User: How can a nanobody cover exposed aromatic side chains while also satisfying the polar backbone beside them? That is the problem at this site on an EndoU domain-containing protein from Pseudomonadota.

Target: MVHEVGDIATSPSTKWYAQTGTGGVYTSKGDPAKWVAYEVRDGVRMRVVYQPATGKVITAFPDNAPIPPYKPIK

Starting nanobody: QVQLAESGGGLVQPGGSLRLSCSASGGSGYFHIMGWYRQAPGKQRELVASIPVTSKSITNYADSVKGRFTISRDNVEKRVYLEMNNLKPEDTAVYYCNALYGIDGYWGQGTQVTVSS

A model of the two together, with the target as the first chain:
């Protein structure tokens, strides 16, 4: 009974939010948009910023501050 | 460990078509967003198209490819495709697949597309 619970296929449960813009690749001014997510990794909540225009995670660090009311990316 | 592999590149004449494919292996589940990026010699890598897993209405295209390229994905097979029509010499580049799995981003090794007569 070692692997049966861990063999269940899972979708990523991470929710992404618009840190800038309204959920697109660019803001209305044409700047690259930033998406933000919070994910617990090894017991630590990480705040991660992703930039879809470049395909890069541009920041990631531990952050337990209250989460701002960002708009979810649909 | 997640790995991405591109295929479908090659040499094509202007006005021609190609279909790129990217397959993902590893991981348990599917990707938040997948996309195609390209880099021509001496230029910065640029977004070509991206498609989120949760909404087809947020598919994004670079202005230079709108109406000519179509991105699609198969979540079951963990694949993303780029249909490229009416190809132009300016589309010549190495095309890279990128995928976001949870909070981690992954890149493929790239596939060369050359549009020349």
């Amino acid at each position: 009974m070692v692997h049966e619970v861990g063999d269940i296929a899972t979708s990523p449960s991470t929710k992404w939010y618009a840190q800038t813009g309204t959920g697109g690749v660019y803001t209305s001014k044409g700047d690259p948009a930033k998406w933000v997510a919070y994910e617990v990794r090894d017991g630590v909540r990480m705040r991660v910023v992703y930039q879809p225009a470049t395909g890069k995670v541009i920041t990631a660090f531990p952050d337990n501050a209250p989460i701002p009311p960002y708009k979810p990316i649909k | 460990q997640v790995q991405l592999a591109e295929s479908g590149g090659g040499l094509v004449q202007p006005g021609g078509s190609l279909r790129l494919s990217c397959s993902a292996s590893g991981g348990s589940g599917y990707f938040h967003i997948m996309g195609w990026y390209r880099q021509a010699p001496g230029k910065q890598r640029e977004l070509v198209a991206s498609i989120p897993v949760t909404s087809k209405s947020i598919t994004n295209y670079a202005d230079s490819v709108k109406g000519r390229f179509t991105i699609s994905r198969d979540n079951v097979e963990k694949r993303v495709y780029l249909e490229m029509n009416n190809l132009k010499p300016e589309d010549t580049a190495v095309y890279y697949c990128n995928a976001l799995y949870g909070i981690d981003g992954y890149w493929g090794q790239g596939t060369q597309v050359t549009v020349s007569s």

Model: Initially, binder I33 and L100 between them cover target W16, W35 and Y50, while framework Y37 hydrogen-bonds to the backbone of target P52. All structures and outcomes here are computed predictions, untested by experiment. Numbering is sequential along each chain, and every edit is to the binder, starting from the best design so far, the parent.

User: What does Y30->S do in CDR1?

Model: It is computed to be unfavorable. Y30 only grazes target T10 and P12, and the serine variant cannot be placed reliably, so the contacts explain little.

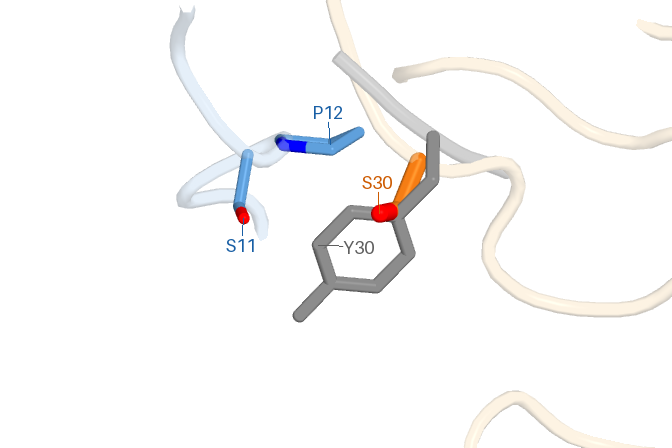
Y30->S laid onto the parent's pose near target S11 and P12, with the old side chain gray, the new orange and the target blue. The close-ups each come from a single predicted structure, whose polar contacts are dashed; the description keeps to bonds found in a majority of the models.

User: And T54->N in CDR2?

Model: This comes out ahead in the prediction and becomes the parent. Neither residue holds a steady contact, so the benefit may be indirect: binder I58 gains a backbone hydrogen bond with target K74, and binder I103 meets target M46.

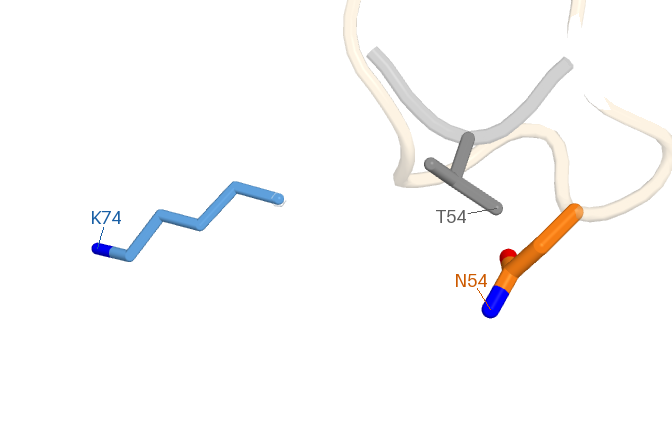
T54->N with target K74.

User: What about Y30->S on this parent?

Model: It is far inferior by the score. Here the tyrosine rests against target P12, and without the ring no dependable pose emerges.

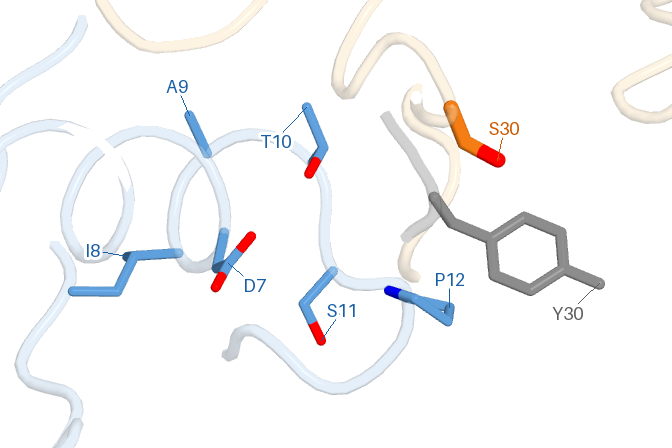
Y30->S beside target residues D7 to P12.

User: And S28->M together with Y30->S?

Model: The pair comes out far behind in the prediction. CDR1's S28 has no lasting contact to lose, the ring against target P12 is again removed, and the binding mode becomes uncertain.

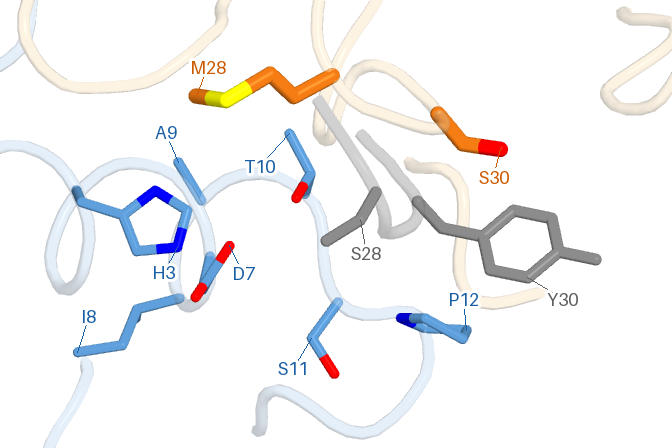
S28->M and Y30->S with target H3 and D7 to P12.

User: How about I33->F in CDR1 with N98->H in CDR3?

Model: They are predicted to impair binding severely. I33 sits against target W16, W35 and Y50, while N98 hydrogen-bonds to the backbone of target G55. Bulkier rings may crowd these spots, but the variant has no reliable pose and neither edit can be blamed alone.

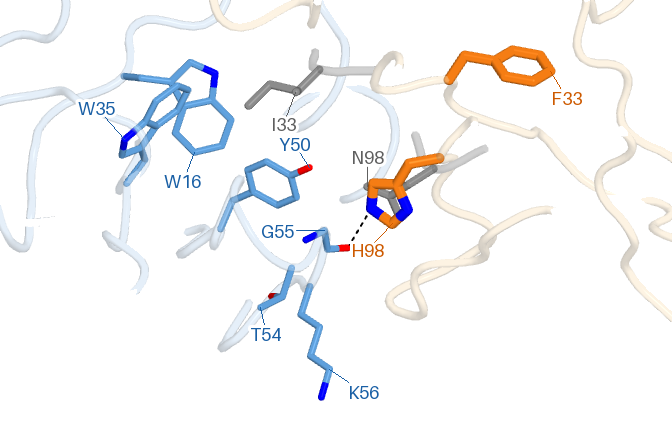
I33->F and N98->H with target W16, W35, Y50 and G55.

User: What happens with P52->I in CDR2?

Model: It is predicted to improve binding and is carried forward. Proline makes no steady contact, whereas isoleucine reaches target W16, W35 and I73. Covering more of this nonpolar patch plausibly outweighs losing the backbone hydrogen bond between binder I58 and target K74.

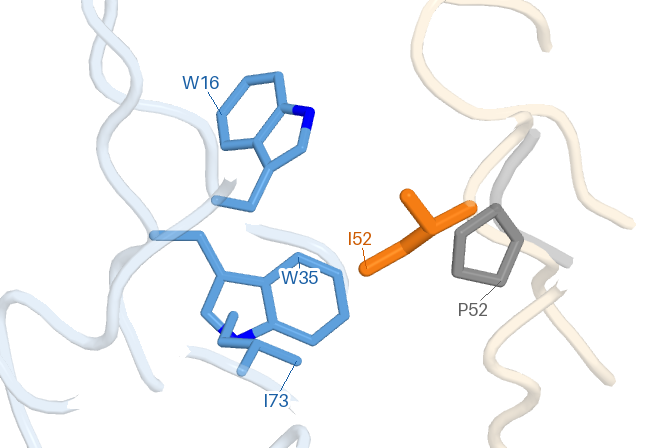
P52->I with target W16, W35 and I73.

User: And I52->W at the same position?

Model: By the score, it is far inferior. Isoleucine's fit against target W16, W35 and I73 gives way to an uncertain placement, suggesting that an indole is too large for the space.

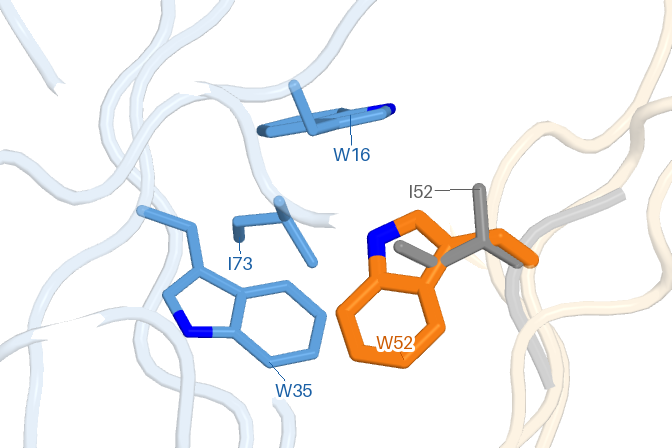
I52->W laid onto the parent's pose, with target W16, W35 and I73.

User: What of Y30->A with N98->L?

Model: This variant is computed to be strongly unfavorable. A30 loses the contact with target P12. L98 lies against target Y50 and G55, but its side chain cannot make asparagine's hydrogen bonds to them. The pose shifts, separating binder H32 and I52 from target W16, and binder I58 from target I73. Either edit could be responsible.

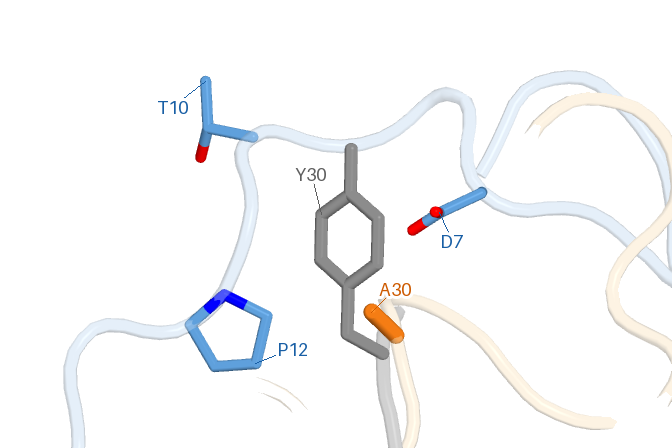
Y30->A with target D7, T10 and P12.

User: And Y30->S with V53->M in CDR2?

Model: The combination is superior by the score, and both edits stay. In a shifted pose, S30 contacts target S11 where tyrosine met P12. M53 skims target S11 and P12, much as valine skimmed P12. Methionine, or the I52 now present, may make serine acceptable, but these light contacts do not establish why.

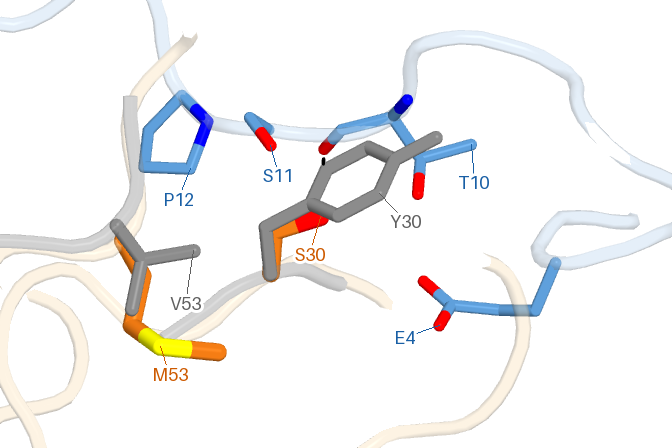
Y30->S and V53->M with target E4, T10, S11 and P12.

User: What about H32->A in CDR1 with G105->T in CDR3?

Model: Together they are predicted to improve binding, giving a new parent. Position 32 exchanges target W16 for T10 and S11. G105 only brushed target V57, but threonine nestles against target Y50, G55 and K56 and hydrogen-bonds to the G55 backbone, a role suited to its methyl and hydroxyl groups.

As the pose moves, the backbone of binder G102 gains hydrogen bonds with target T10. Binder I52 leaves target I73, and binder N98 loses its bond to target Y50 and its packing against G55. The credit cannot be divided between the edits.

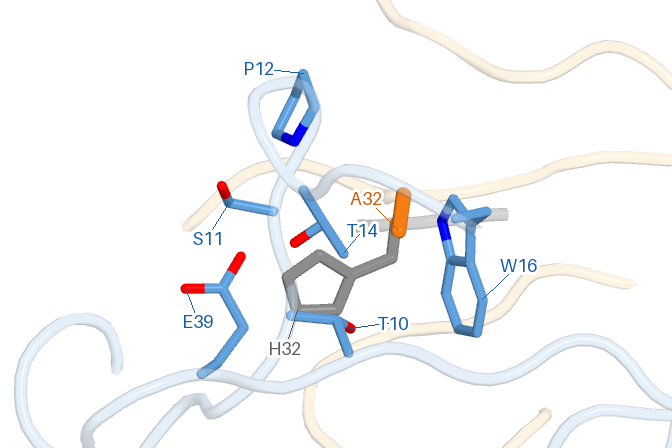
H32->A with target T10, S11, P12 and W16.

User: How does F31->Q fare in CDR1?

Model: It falls far behind in the prediction. Phenylalanine touches target S11 and P12 only lightly, and glutamine makes no steady contact. Binder S30 also loses target P12, and binder A32 loses target T10 and S11, so the ring may support the loop's shape.

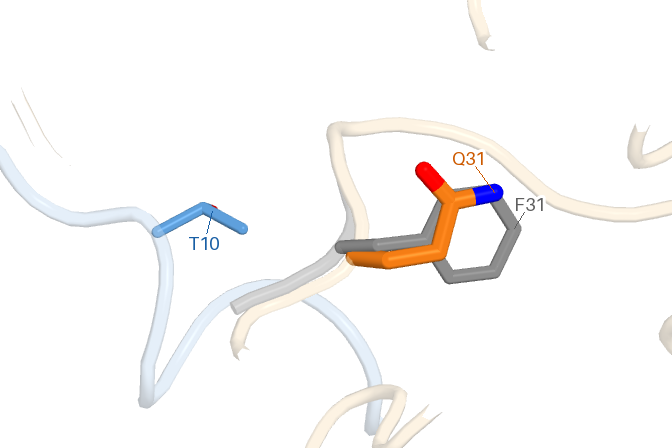
F31->Q with target T10.

User: And nearby G29->M?

Model: The edit is computed to be unfavorable. A glancing contact moves from target I8 to S11. Binder I52 and I58 gain target I73, but binder G102 loses its backbone pairing with target T10, and binder T105 its packing against target G55. Glycine's flexibility may help preserve that arrangement.

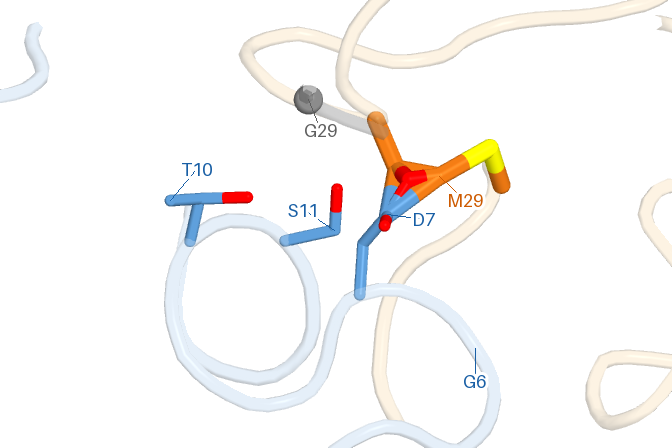
G29->M with the parent laid onto the new pose, near target G6, D7, T10 and S11.

User: What does I33->R do?

Model: It is predicted to impair binding greatly, leaving no trustworthy pose. Isoleucine contacts target W16, W35 and Y50, and a long, charged side chain probably fits that cluster poorly.

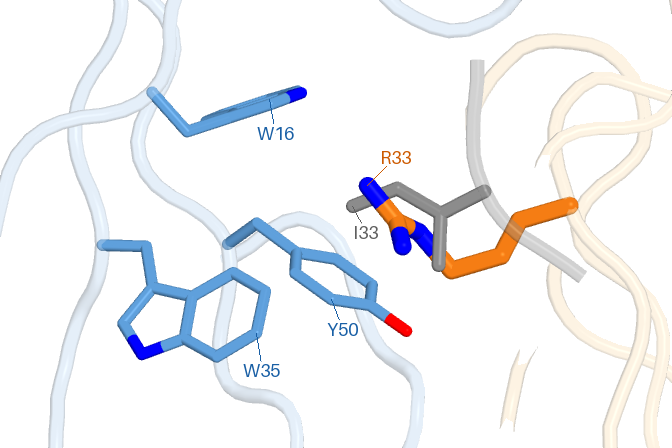
I33->R with target W16, W35 and Y50.

User: And I52->L with T105->E?

Model: This pair is far inferior by the score. Leucine keeps target W35 but loses W16. Glutamate keeps target K56 and hydrogen-bonds to the V57 backbone, but gives up Y50 and G55. Both edits remove a beta-branched shape, and either loss might matter.

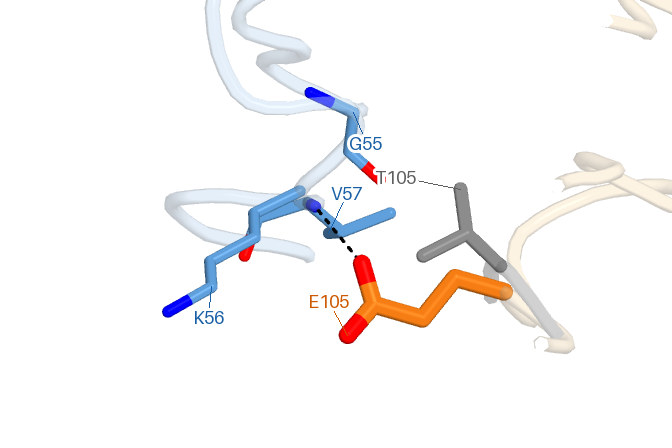
T105->E with the parent laid onto the new pose, near target G55, K56 and V57.

User: What about N98->T?

Model: It comes out behind in the prediction. Threonine, perhaps too short, loses the hydrogen bond to the backbone of target G55. Binder A32 also loses target S11, and binder G102 its bonds to target T10, although binder I58 gains target I73.

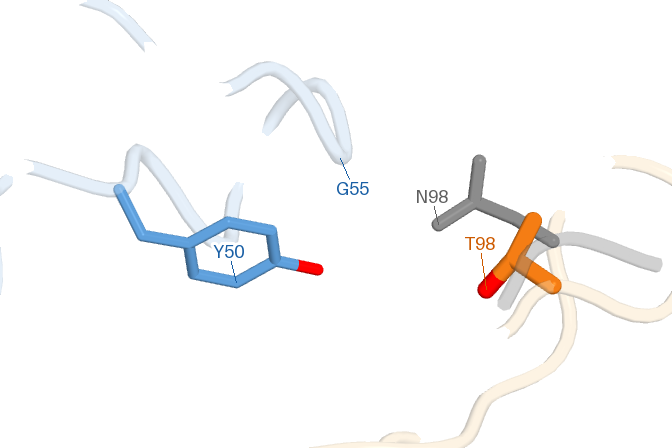
N98->T with target Y50 and G55.

User: And D104->S in CDR3?

Model: The prediction is essentially unchanged, so the parent stays. Both side chains merely graze target V57, suggesting that the charge matters little here.

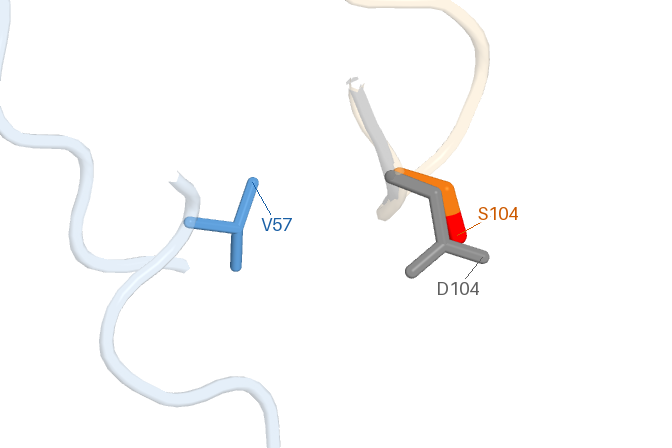
D104->S with target V57.

User: Which design is best overall?

Model: The one carrying Y30->S, H32->A, P52->I, V53->M, T54->N and G105->T comes out far ahead of the start in the prediction, with a confidently modelled interface.

Final nanobody: QVQLAESGGGLVQPGGSLRLSCSASGGSGSFAIMGWYRQAPGKQRELVASIIMNSKSITNYADSVKGRFTISRDNVEKRVYLEMNNLKPEDTAVYYCNALYGIDTYWGQGTQVTVSS

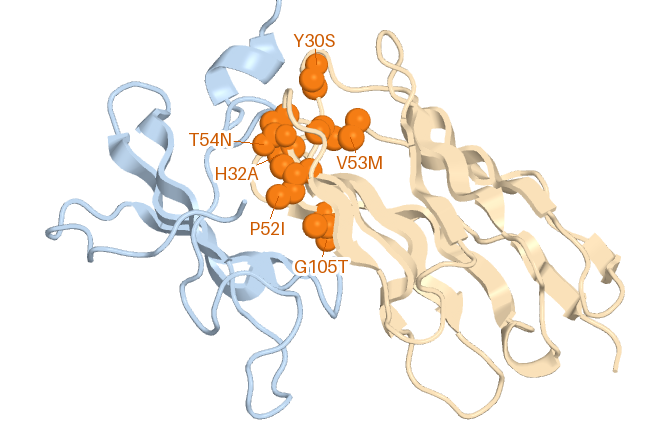
The final complex, with the target pale blue, the binder pale orange and side chains that differ from the start as orange spheres.

User: So what does this target want from a binder?

Model: The predictions favor aliphatic side chains on the target's aromatic patch: binder I33 and I52 against W16 and W35, with L100 also on W16. Around target G55, they favor hydrogen-bond partners for the backbone, supplied by binder Y37, N98 and T105. Along target T10 to P12, the best design places small S30 and A32 and the G102 backbone, apparently supported by binder F31 and G29.

They disfavor arginine at binder position 33, tryptophan at 52, threonine at 98, glutamine at 31 and methionine at 29. Serine at 30 comes out ahead only alongside I52 and M53, so it needs judging in context, while position 104 accepts either aspartate or serine.